Target: stress response protein NhaX, from Desulfallaceae; its sequence may be one domain of the protein: MKLLVPTDGSNNAMEAVNFAIALARENPKTQVTVISVIAPFSESRAGIALEKARNAFIKAGLTVQTVLLEGDPADTIIKYAQEQKIEHIIMGSRGMGALRSMVLGSVSQKVMQNTSIPLTIVK
Starting binder, a nanobody, with each chain numbered sequentially from its first residue: QVQLQESGGGLVQAGGSLRLSCAASGHTFRIGAMGWFRQAPGKEREFVGAISRGGSYASYADSVKDRFTISRDNAKNTVYLEMNNLKPEDTAVYYCAANERRVLSLENPSQAAYWGQGTQVTVSS

Backbone model:
């Protein structure tokens, strides 16, 4: 099963990473890709986010692919998932800038509204 | 059309150093991440290292992580691979590769958009 985990390095995004780790541990055939999508000139922050996720997979004894993409976060997540034939998207409900009182951030809401790929939102 | 041209390969003794260059020409505005793969005789092409378009994010294969350094000079559209403490197992054809502009990482050879012709590196014991 091919899983996609978008991350911006936030604590909520790491909750989604940890959920994907739990799924991959239960099924060794699971293929996990973690992506970070950035605006131009923000490469170092996104690299830190990917390294954080990669280290969590390594600590759990699991392999992971990491991909860094430039573009609008929601559109890029949806397009990447279609092109790579992703079967399940796992993401946090909120990103770095979302208020704690919000149920869903703008990226997760947009992904939910615009893809037919199975989606798990992790609180 | 994007062309990648490697240079700097050759024969070096174990423990030595070598610097590879890869110059991009043509529609270079289409290039995102750039990096290096290598293929030893009878083996599959494997990832060595890659660097993002802006140059601030680099990744390496575990086998080379403390010995190889990737850098790029976007004014010259050139990526470099500085190889130190070379070992006989580093002997391979080294290929330059690049991704499309919006792809800022490059770890899987099947996803590379552009390839060079390769340059031979031979490390003698």
């Amino acid at each position: 099963m091919k899983l996609l985990v978008p991350t911006d390095g936030s604590n909520n995004a790491m909750e989604a990473v940890n959920f994907a780790i739990a799924l991959a541990r239960e099924n060794p055939k699971t293929q996990v890709t973690v992506i970070s999508v950035i605006a131009p000139f923000s490469e170092s922050r996104a690299g830190i986010a990917l390294e954080k996720a990669r280290n969590a997979f390594i600590k759990a004894g699991l392999t992971v692919q990491t991909v860094l993409l430039e573009g609008d976060p929601a559109d890029t997540i949806i397009k990447y998932a279609q092109e790579q034939k992703i079967e399940h998207i796992i993401m946090g409900s909120r990103g770095m800038g979302a208020l704690r009182s919000m149920v869903l951030g703008s990226v997760s809401q947009k992904v939910m509204q615009n893809t037919s790929i199975p989606l798990t939102i992790v609180k | 059309q994007v062309q990648l041209q490697e240079s700097g390969g050759g024969l070096v003794q174990a423990g030595g150093s070598l610097r590879l260059s890869c110059a991009a020409s043509g529609h270079t505005f289409r290039i995102g991440a750039m990096g290096w793969f290598r293929q030893a005789p009878g083996k599959e092409r494997e990832f060595v290292g890659a660097i993002s378009r802006g140059g601030s994010y680099a990744s390496y294969a575990d086998s080379v992580k403390d010995r190889f350094t990737i850098s790029r000079d976007n004014a010259k559209n050139t990526v470099y691979l500085e190889m130190n403490n070379l070992k006989p197992e580093d002997t391979a054809v080294y290929y330059c590769a690049a991704n499309e502009r919006r792809v800022l990482s490059l770890e899987n050879p099947s996803q590379a958009a552009y390839w060079g012709q390769g340059t031979q590196v031979t490390v003698s014991s």

Nothing here was tested at the bench: the structures and the effects on binding are all computed.

### Variant 1: S52L/S56Y

Two swaps in CDR2, S52L and S56Y, were tried together on the starting design, and the pair was predicted to bind worse. In the template, the side chains of the binder's Ser52 and Ser56 each hydrogen-bonded to Glu43, an acidic residue on a target helix. The model did not place either new side chain reliably, so their contacts cannot be read. One likely factor is that leucine is nonpolar and cannot replace a serine's hydrogen bond to a charged residue. How much each swap contributed is unknown. The starting design remained the template.

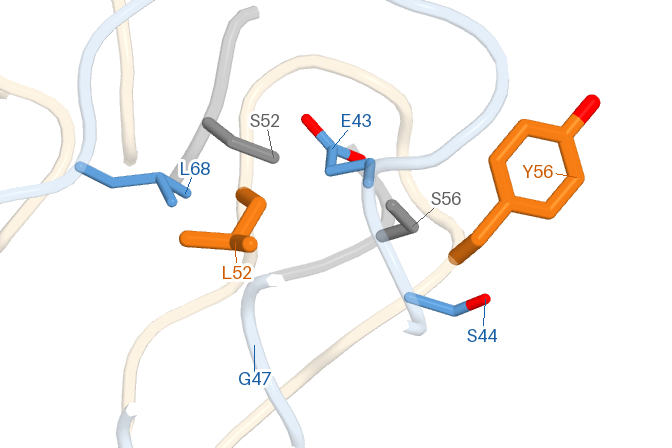
S52L/S56Y in close-up, with the old side chains gray, the new ones orange, and the target's Glu43, Ser44, Gly47 and Leu68 blue. Each close-up shows one of several predicted models, with close polar atoms joined by dashes; the text goes by what most predictions agree on, which may be fewer bonds.

### Variant 2: G54S

This variant carried one swap, G54S, also in CDR2, and it scored below the template. Gly54 had no side chain to offer, but its backbone hydrogen-bonded to the target's Glu43. The position of Ser54 was too uncertain to show whether that bond survived. Serine is small and polar, so poor chemistry toward Glu43 is not an obvious explanation; perhaps even a little added bulk was unwelcome here. The template did not change.

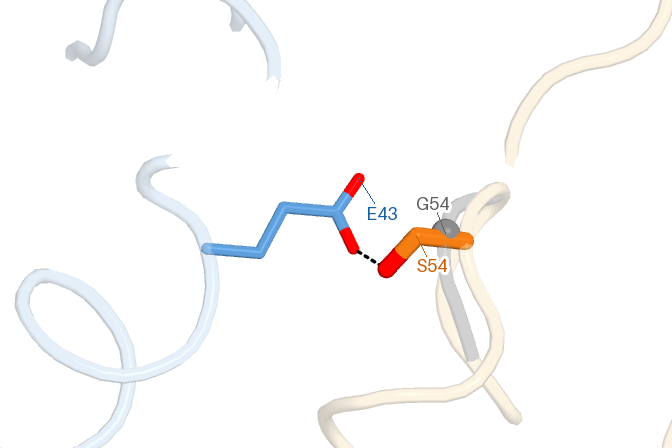
G54S in close-up, beside the target's Glu43.

### Variant 3: S56G

Here Ser56 was swapped alone, for glycine, and S56G was predicted to bind better. The serine's side chain had hydrogen-bonded to the target's Glu43. With that side chain gone, the backbone of Gly56 made a hydrogen bond to the same glutamate. The contact was therefore replaced rather than lost, which suggests that this position can serve Glu43 without any side chain. S56G was carried forward as part of the new template.

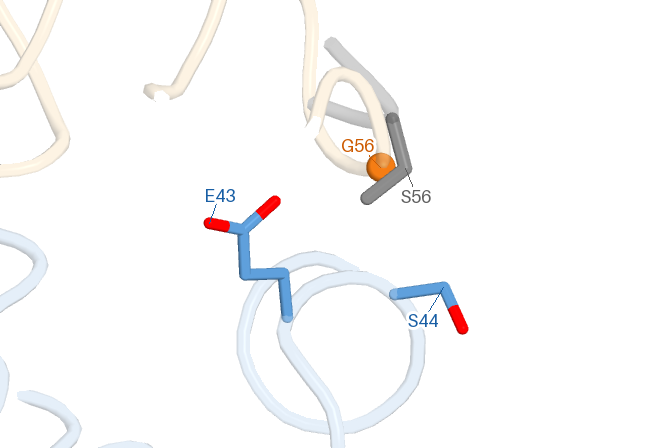
S56G in close-up, with the target's Glu43 and Ser44.

### Variant 4: S52T/S105N

The next variant joined S52T in CDR2 with S105N in CDR3, and it scored far below the template. Ser52 hydrogen-bonded to and packed against the target's Glu43. Ser105 lay against Leu68, on a target strand, and its side chain hydrogen-bonded to that residue's backbone. Neither replacement was placed dependably. Both new residues are still polar but larger than serine, so crowding is a possible cause. The pair does not show which swap did more harm. The S56G design stayed as the template.

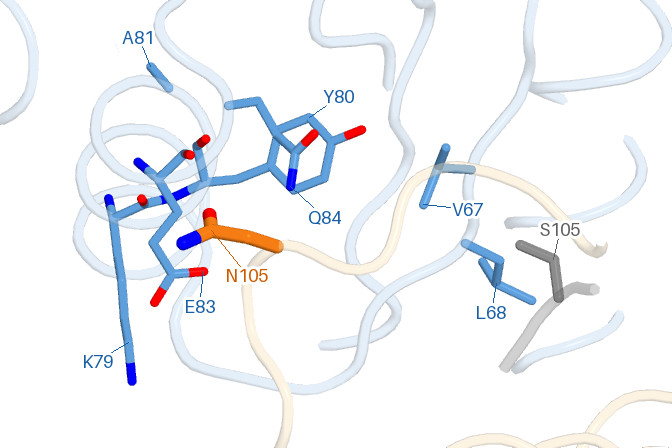
S105N in close-up, with the variant laid onto the earlier design's pose, near the target's Val67, Leu68, Lys79, Tyr80, Ala81, Glu83 and Gln84.

### Variant 5: V103L

V103L, a single swap in CDR3, was predicted to bind worse. Val103 packed against Leu69 on the target strand, one greasy side chain against another. Leucine is just as nonpolar, so the change was mainly one of size and shape. The model was unsure where Leu103 sat, but the result hints that the space beside Leu69 suits the smaller valine. The template was kept.

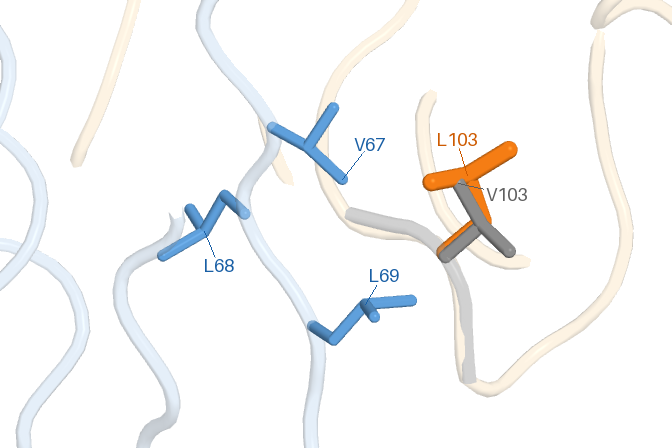
V103L in close-up, with the target's Val67, Leu68 and Leu69.

### Variant 6: L104F/E107D

Two CDR3 swaps, L104F and E107D, were made together, and the result scored far below the template. Leu104 sat at a busy spot, packing against the target's Ile38, Glu43, Leu68 and Glu70 while its backbone hydrogen-bonded to the backbone of Leu68. Glu107 formed a salt bridge with Arg54 on a target helix. Neither new side chain had a trustworthy position. Aspartate keeps the negative charge but is shorter, so it may have reached Arg54 less well. The harm cannot be divided between the two swaps, and the template stood.

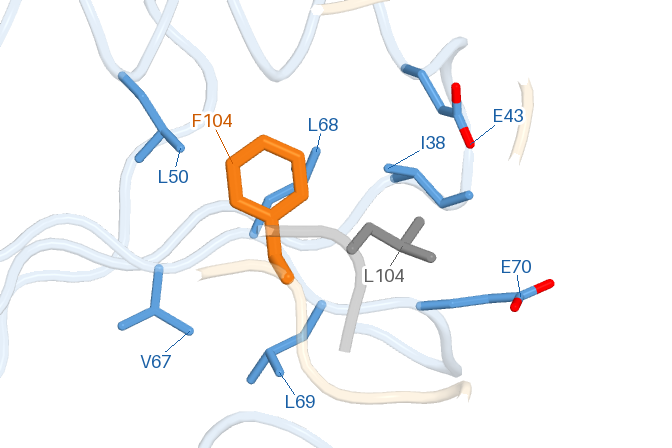
L104F in close-up, with the variant laid onto the earlier design's pose, near the target's Ile38, Glu43, Leu50, Val67, Leu68, Leu69 and Glu70.

### Variant 7: G54K/G55I/S105P

This variant combined G54K and G55I in CDR2 with S105P in CDR3, and it was predicted to bind far worse. The backbones of Gly54 and Gly55 had both hydrogen-bonded to the target's Glu43, and the side chain of Ser105 to the backbone of Leu68. None of the three replacements could be located with assurance. Proline's side chain cannot form hydrogen bonds, so the serine's link to Leu68 was probably lost. The share of each swap is unknown. The template was unchanged.

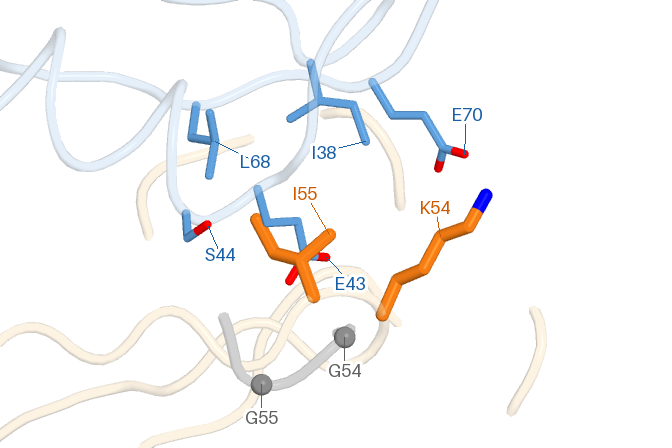
G54K/G55I in close-up, with the variant laid onto the earlier design's pose, near the target's Ile38, Glu43, Ser44, Leu68 and Glu70.

### Variant 8: F29S/N99S/L104W

Three swaps came together: F29S in CDR1, and N99S and L104W in CDR3. The variant scored above the template. Positions 29 and 99 had no steady contact with the target before or after. Trp104 kept all of Leu104's contacts and added a hydrogen bond to the target's Glu70. Elsewhere, Ser105 now packed against Val67 and Asn108 hydrogen-bonded to Gln65, while Arg53 lost its salt bridge with Glu70. Tryptophan is large and aromatic yet can also hydrogen-bond, which may suit a site that mixes greasy and acidic residues. Still, no variant isolated it from the other two swaps. All three were carried forward.

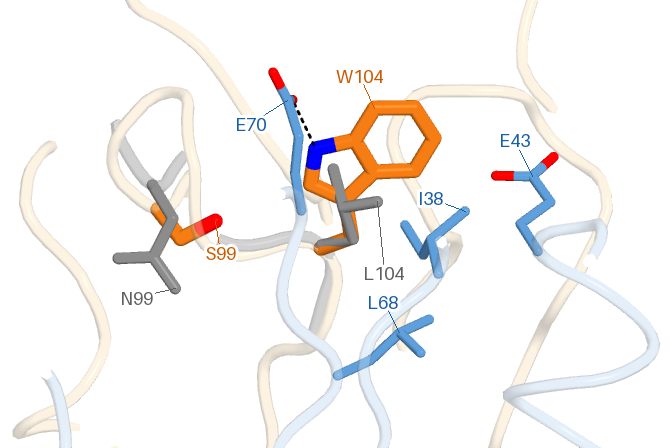
N99S/L104W in close-up, with the target's Ile38, Glu43, Leu68 and Glu70.

### Variant 9: S105Y

S105Y was tested alone in CDR3 and was predicted to bind far worse. Ser105 packed against the target's Val67 and Leu68, and its side chain hydrogen-bonded to the backbone of Leu68. Tyr105 was not placed well enough for its contacts to be described. Tyrosine also carries a hydroxyl group, so its much greater size is the likelier problem. The template from the previous variant was retained.

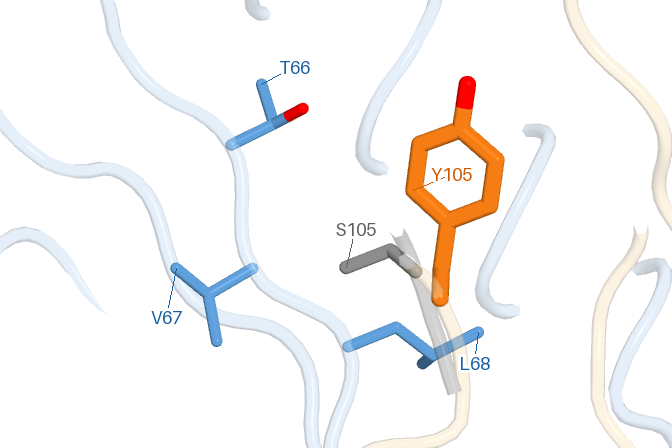
S105Y in close-up, with the target's Thr66, Val67 and Leu68.

### Variant 10: R53K/G55A

Two neighbouring CDR2 residues were swapped, R53K and G55A, and the pair scored far above the template. The contacts do not explain so large a gain. Arg53 made only a slight contact with the target's Glu43, and Lys53 did the same. The backbone of Gly55 had hydrogen-bonded to Glu43, whereas Ala55 merely grazed it. Both swaps were conservative, one keeping a positive charge and the other adding only a methyl group, but which of them helped is unknown. Both entered the new template.

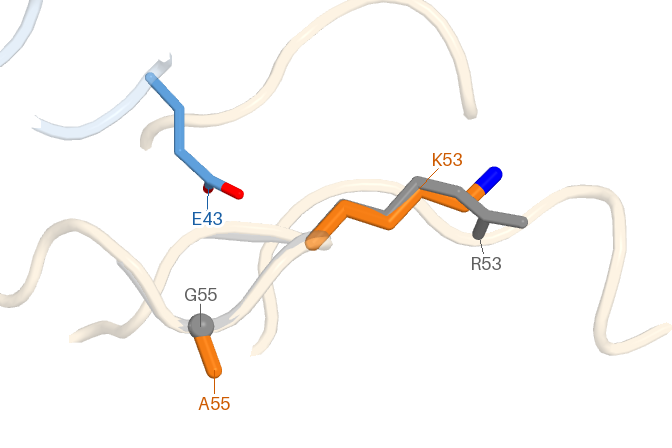
R53K/G55A in close-up, beside the target's Glu43.

### Variant 11: R101K

The single CDR3 swap R101K was predicted to be strongly harmful. Arg101 formed a salt bridge with Glu70, an acidic residue in a target loop. Lys101 had only a faint contact with it, and the neighbouring Arg102 stopped packing against Glu70 as well. Ala55 gained a backbone hydrogen bond to Glu43, evidently without making up the difference. Lysine carries the same charge, so positive charge alone seems not to be enough here; arginine's broader, multiply hydrogen-bonding group may matter. The template held.

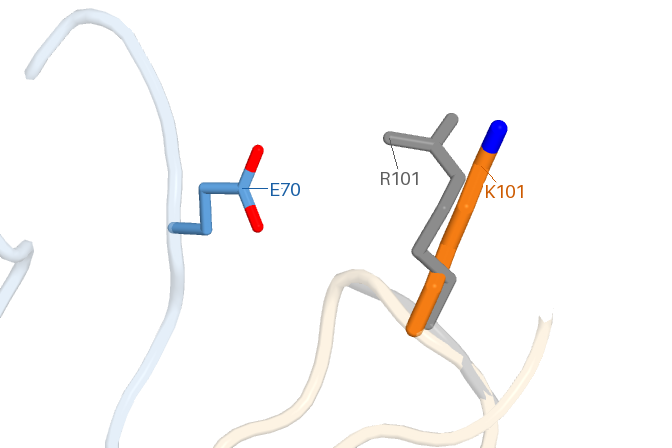
R101K in close-up, beside the target's Glu70.

### Variant 12: S52T/V103F

S52T in CDR2 and V103F in CDR3 were combined, and the variant scored far below the template. Thr52 kept the hydrogen bond to the target's Glu43. Phe103 packed against Val67 and Tyr80 as well as Leu69, which Val103 had already touched. Yet Tyr57 lost its packing on Leu68, Arg102 on Glu70 and Glu107 on Thr66. The bulky phenylalanine may have gained its own contacts at its neighbours' expense, though the pairing leaves some doubt. The template was not replaced.

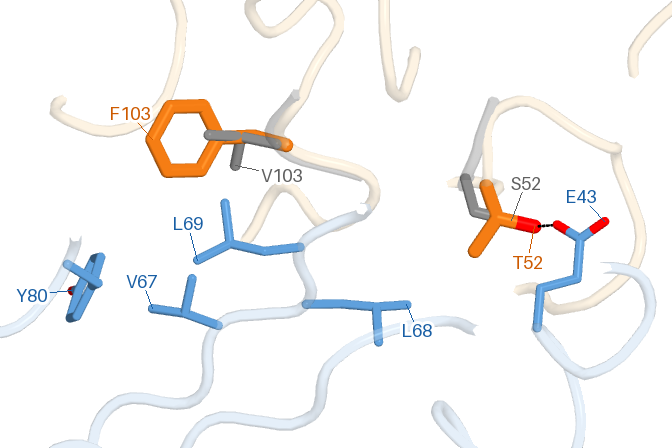
S52T/V103F in close-up, with the target's Glu43, Val67, Leu68, Leu69 and Tyr80.

### Variant 13: R101P/W104L

In CDR3, R101P was paired with W104L, which restored the starting residue at 104. The pair was predicted to bind far worse. Arg101 had held its salt bridge with the target's Glu70. Trp104 had packed against Ile38, Glu43, Leu68 and Glu70, with a further hydrogen bond to Glu70. The new residues' positions were unclear, but neither proline nor leucine has a side chain that can form a salt bridge or a hydrogen bond, so Glu70 probably lost partners. The two effects cannot be separated. The template stayed in place.

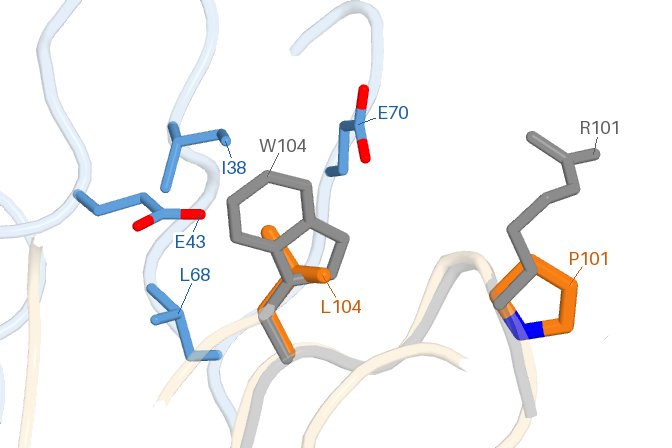
R101P/W104L in close-up, with the target's Ile38, Glu43, Leu68 and Glu70.

### Variant 14: N108G

N108G, a lone swap late in CDR3, scored far below the template. Asn108 had hydrogen-bonded to Gln65 on a target strand, and Gly108 had no steady contact with the target. Nearby, Glu107 lost both its packing on Thr66 and its hydrogen bond to that residue's backbone. Glycine has no side chain to replace the asparagine's polar one, which accounts for the missing bond to Gln65 and may have unsettled Glu107 too. The template was kept.

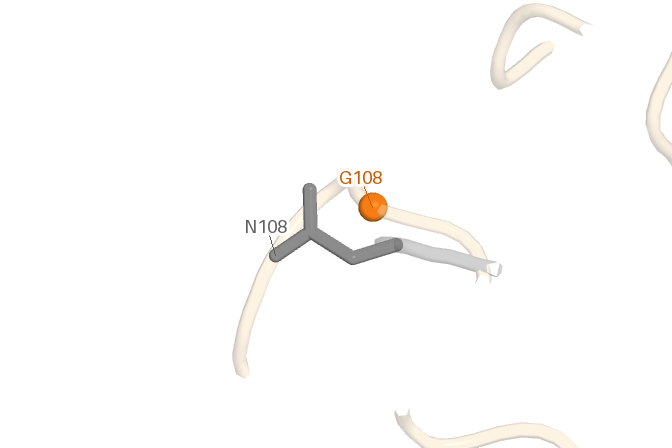
N108G in close-up, with the old binder laid onto the new pose and no target residue close enough to be drawn.

### Variant 15: R101P/W104L/A55G

R101P and W104L returned, now with A55G, which restored the original glycine in CDR2. The trio was predicted to bind far worse than the template. Ala55 had only grazed the target's Glu43, while Arg101 and Trp104 both engaged Glu70. No replacement was placed firmly enough to interpret. Restoring Gly55 evidently did not rescue the two CDR3 swaps, which again removed a charged and a hydrogen-bonding side chain near Glu70. The variant says little about Ala55 itself. The template remained.

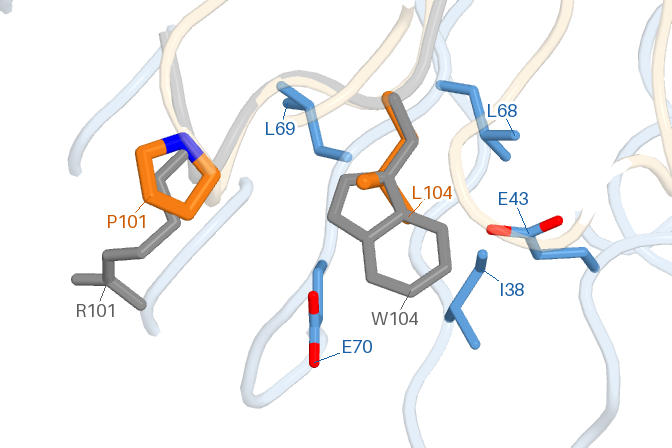
R101P/W104L in close-up, with the target's Ile38, Glu43, Leu68, Leu69 and Glu70.

### Variant 16: G54Y

Finally, G54Y was tried alone in CDR2, and it was predicted to be very harmful. Tyr54 kept the backbone hydrogen bond to the target's Glu43 and even packed against that residue. In exchange, Arg102 lost its packing on Glu70, and Glu107 lost both its packing on Thr66 and its hydrogen bond to the Thr66 backbone. A large side chain at this position may have disturbed the fit of CDR3. The template was not changed.

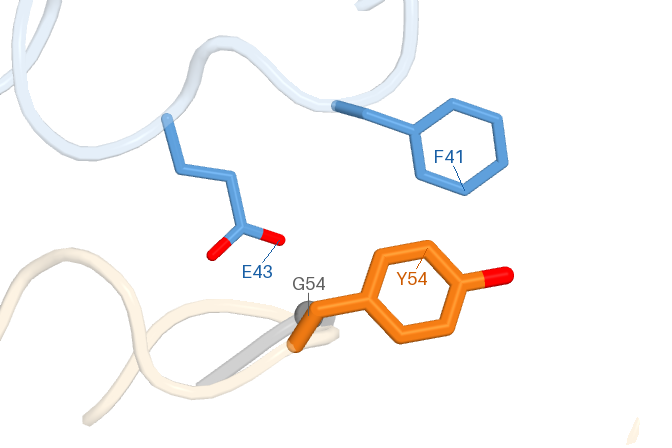
G54Y in close-up, with the target's Phe41 and Glu43.

### The best design and what this target wants

The best design was the template from R53K/G55A, which also carried S56G and F29S/N99S/L104W. It was predicted to bind far better than the start, with moderate confidence in its interface: QVQLQESGGGLVQAGGSLRLSCAASGHTSRIGAMGWFRQAPGKEREFVGAISKGAGYASYADSVKDRFTISRDNAKNTVYLEMNNLKPEDTAVYYCAASERRVWSLENPSQAAYWGQGTQVTVSS

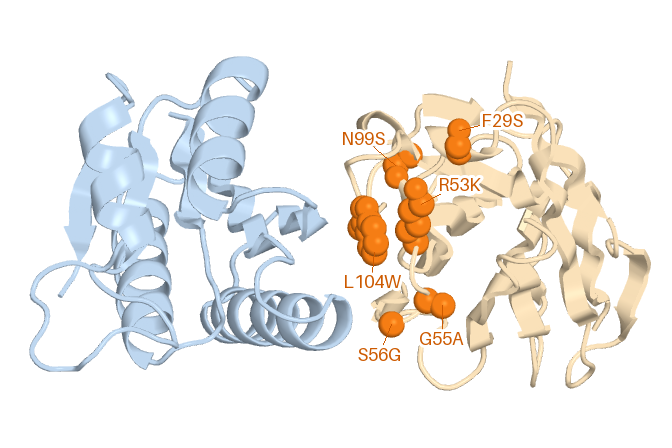
The whole final complex, with the target pale blue, the binder pale orange, and the side chains that differ from the start shown as orange spheres.

The predictions favor a compact CDR2 against the target's Glu43. Glycine did best at 54, where serine and tyrosine each failed alone, and glycine beat serine at 56. Ser52 is worth keeping, though its replacements were only tested alongside other swaps. Alanine at 55 belonged to a helpful pair, so its own value is uncertain.

In CDR3, they favor arginine at 101 for Glu70, since lysine alone was much worse. Position 103 calls for a small nonpolar side chain against Leu69: leucine alone was worse, and phenylalanine failed in a pair. Tryptophan at 104 fits the mixed surface of Ile38, Glu43, Leu68 and Glu70, although it was never tested alone. Position 105 wants a small polar residue such as serine, and certainly not tyrosine. Asn108 should stay to meet Gln65. Glu107 suits Arg54 and Thr66, but its only replacement came with another swap.

What to avoid, then, is bulk at 54 and 105, and the loss of polar or charged side chains facing Glu70 and Gln65. A new contact is not proof of a gain: Tyr54 and Phe103 both added packing in variants that were predicted to bind far worse.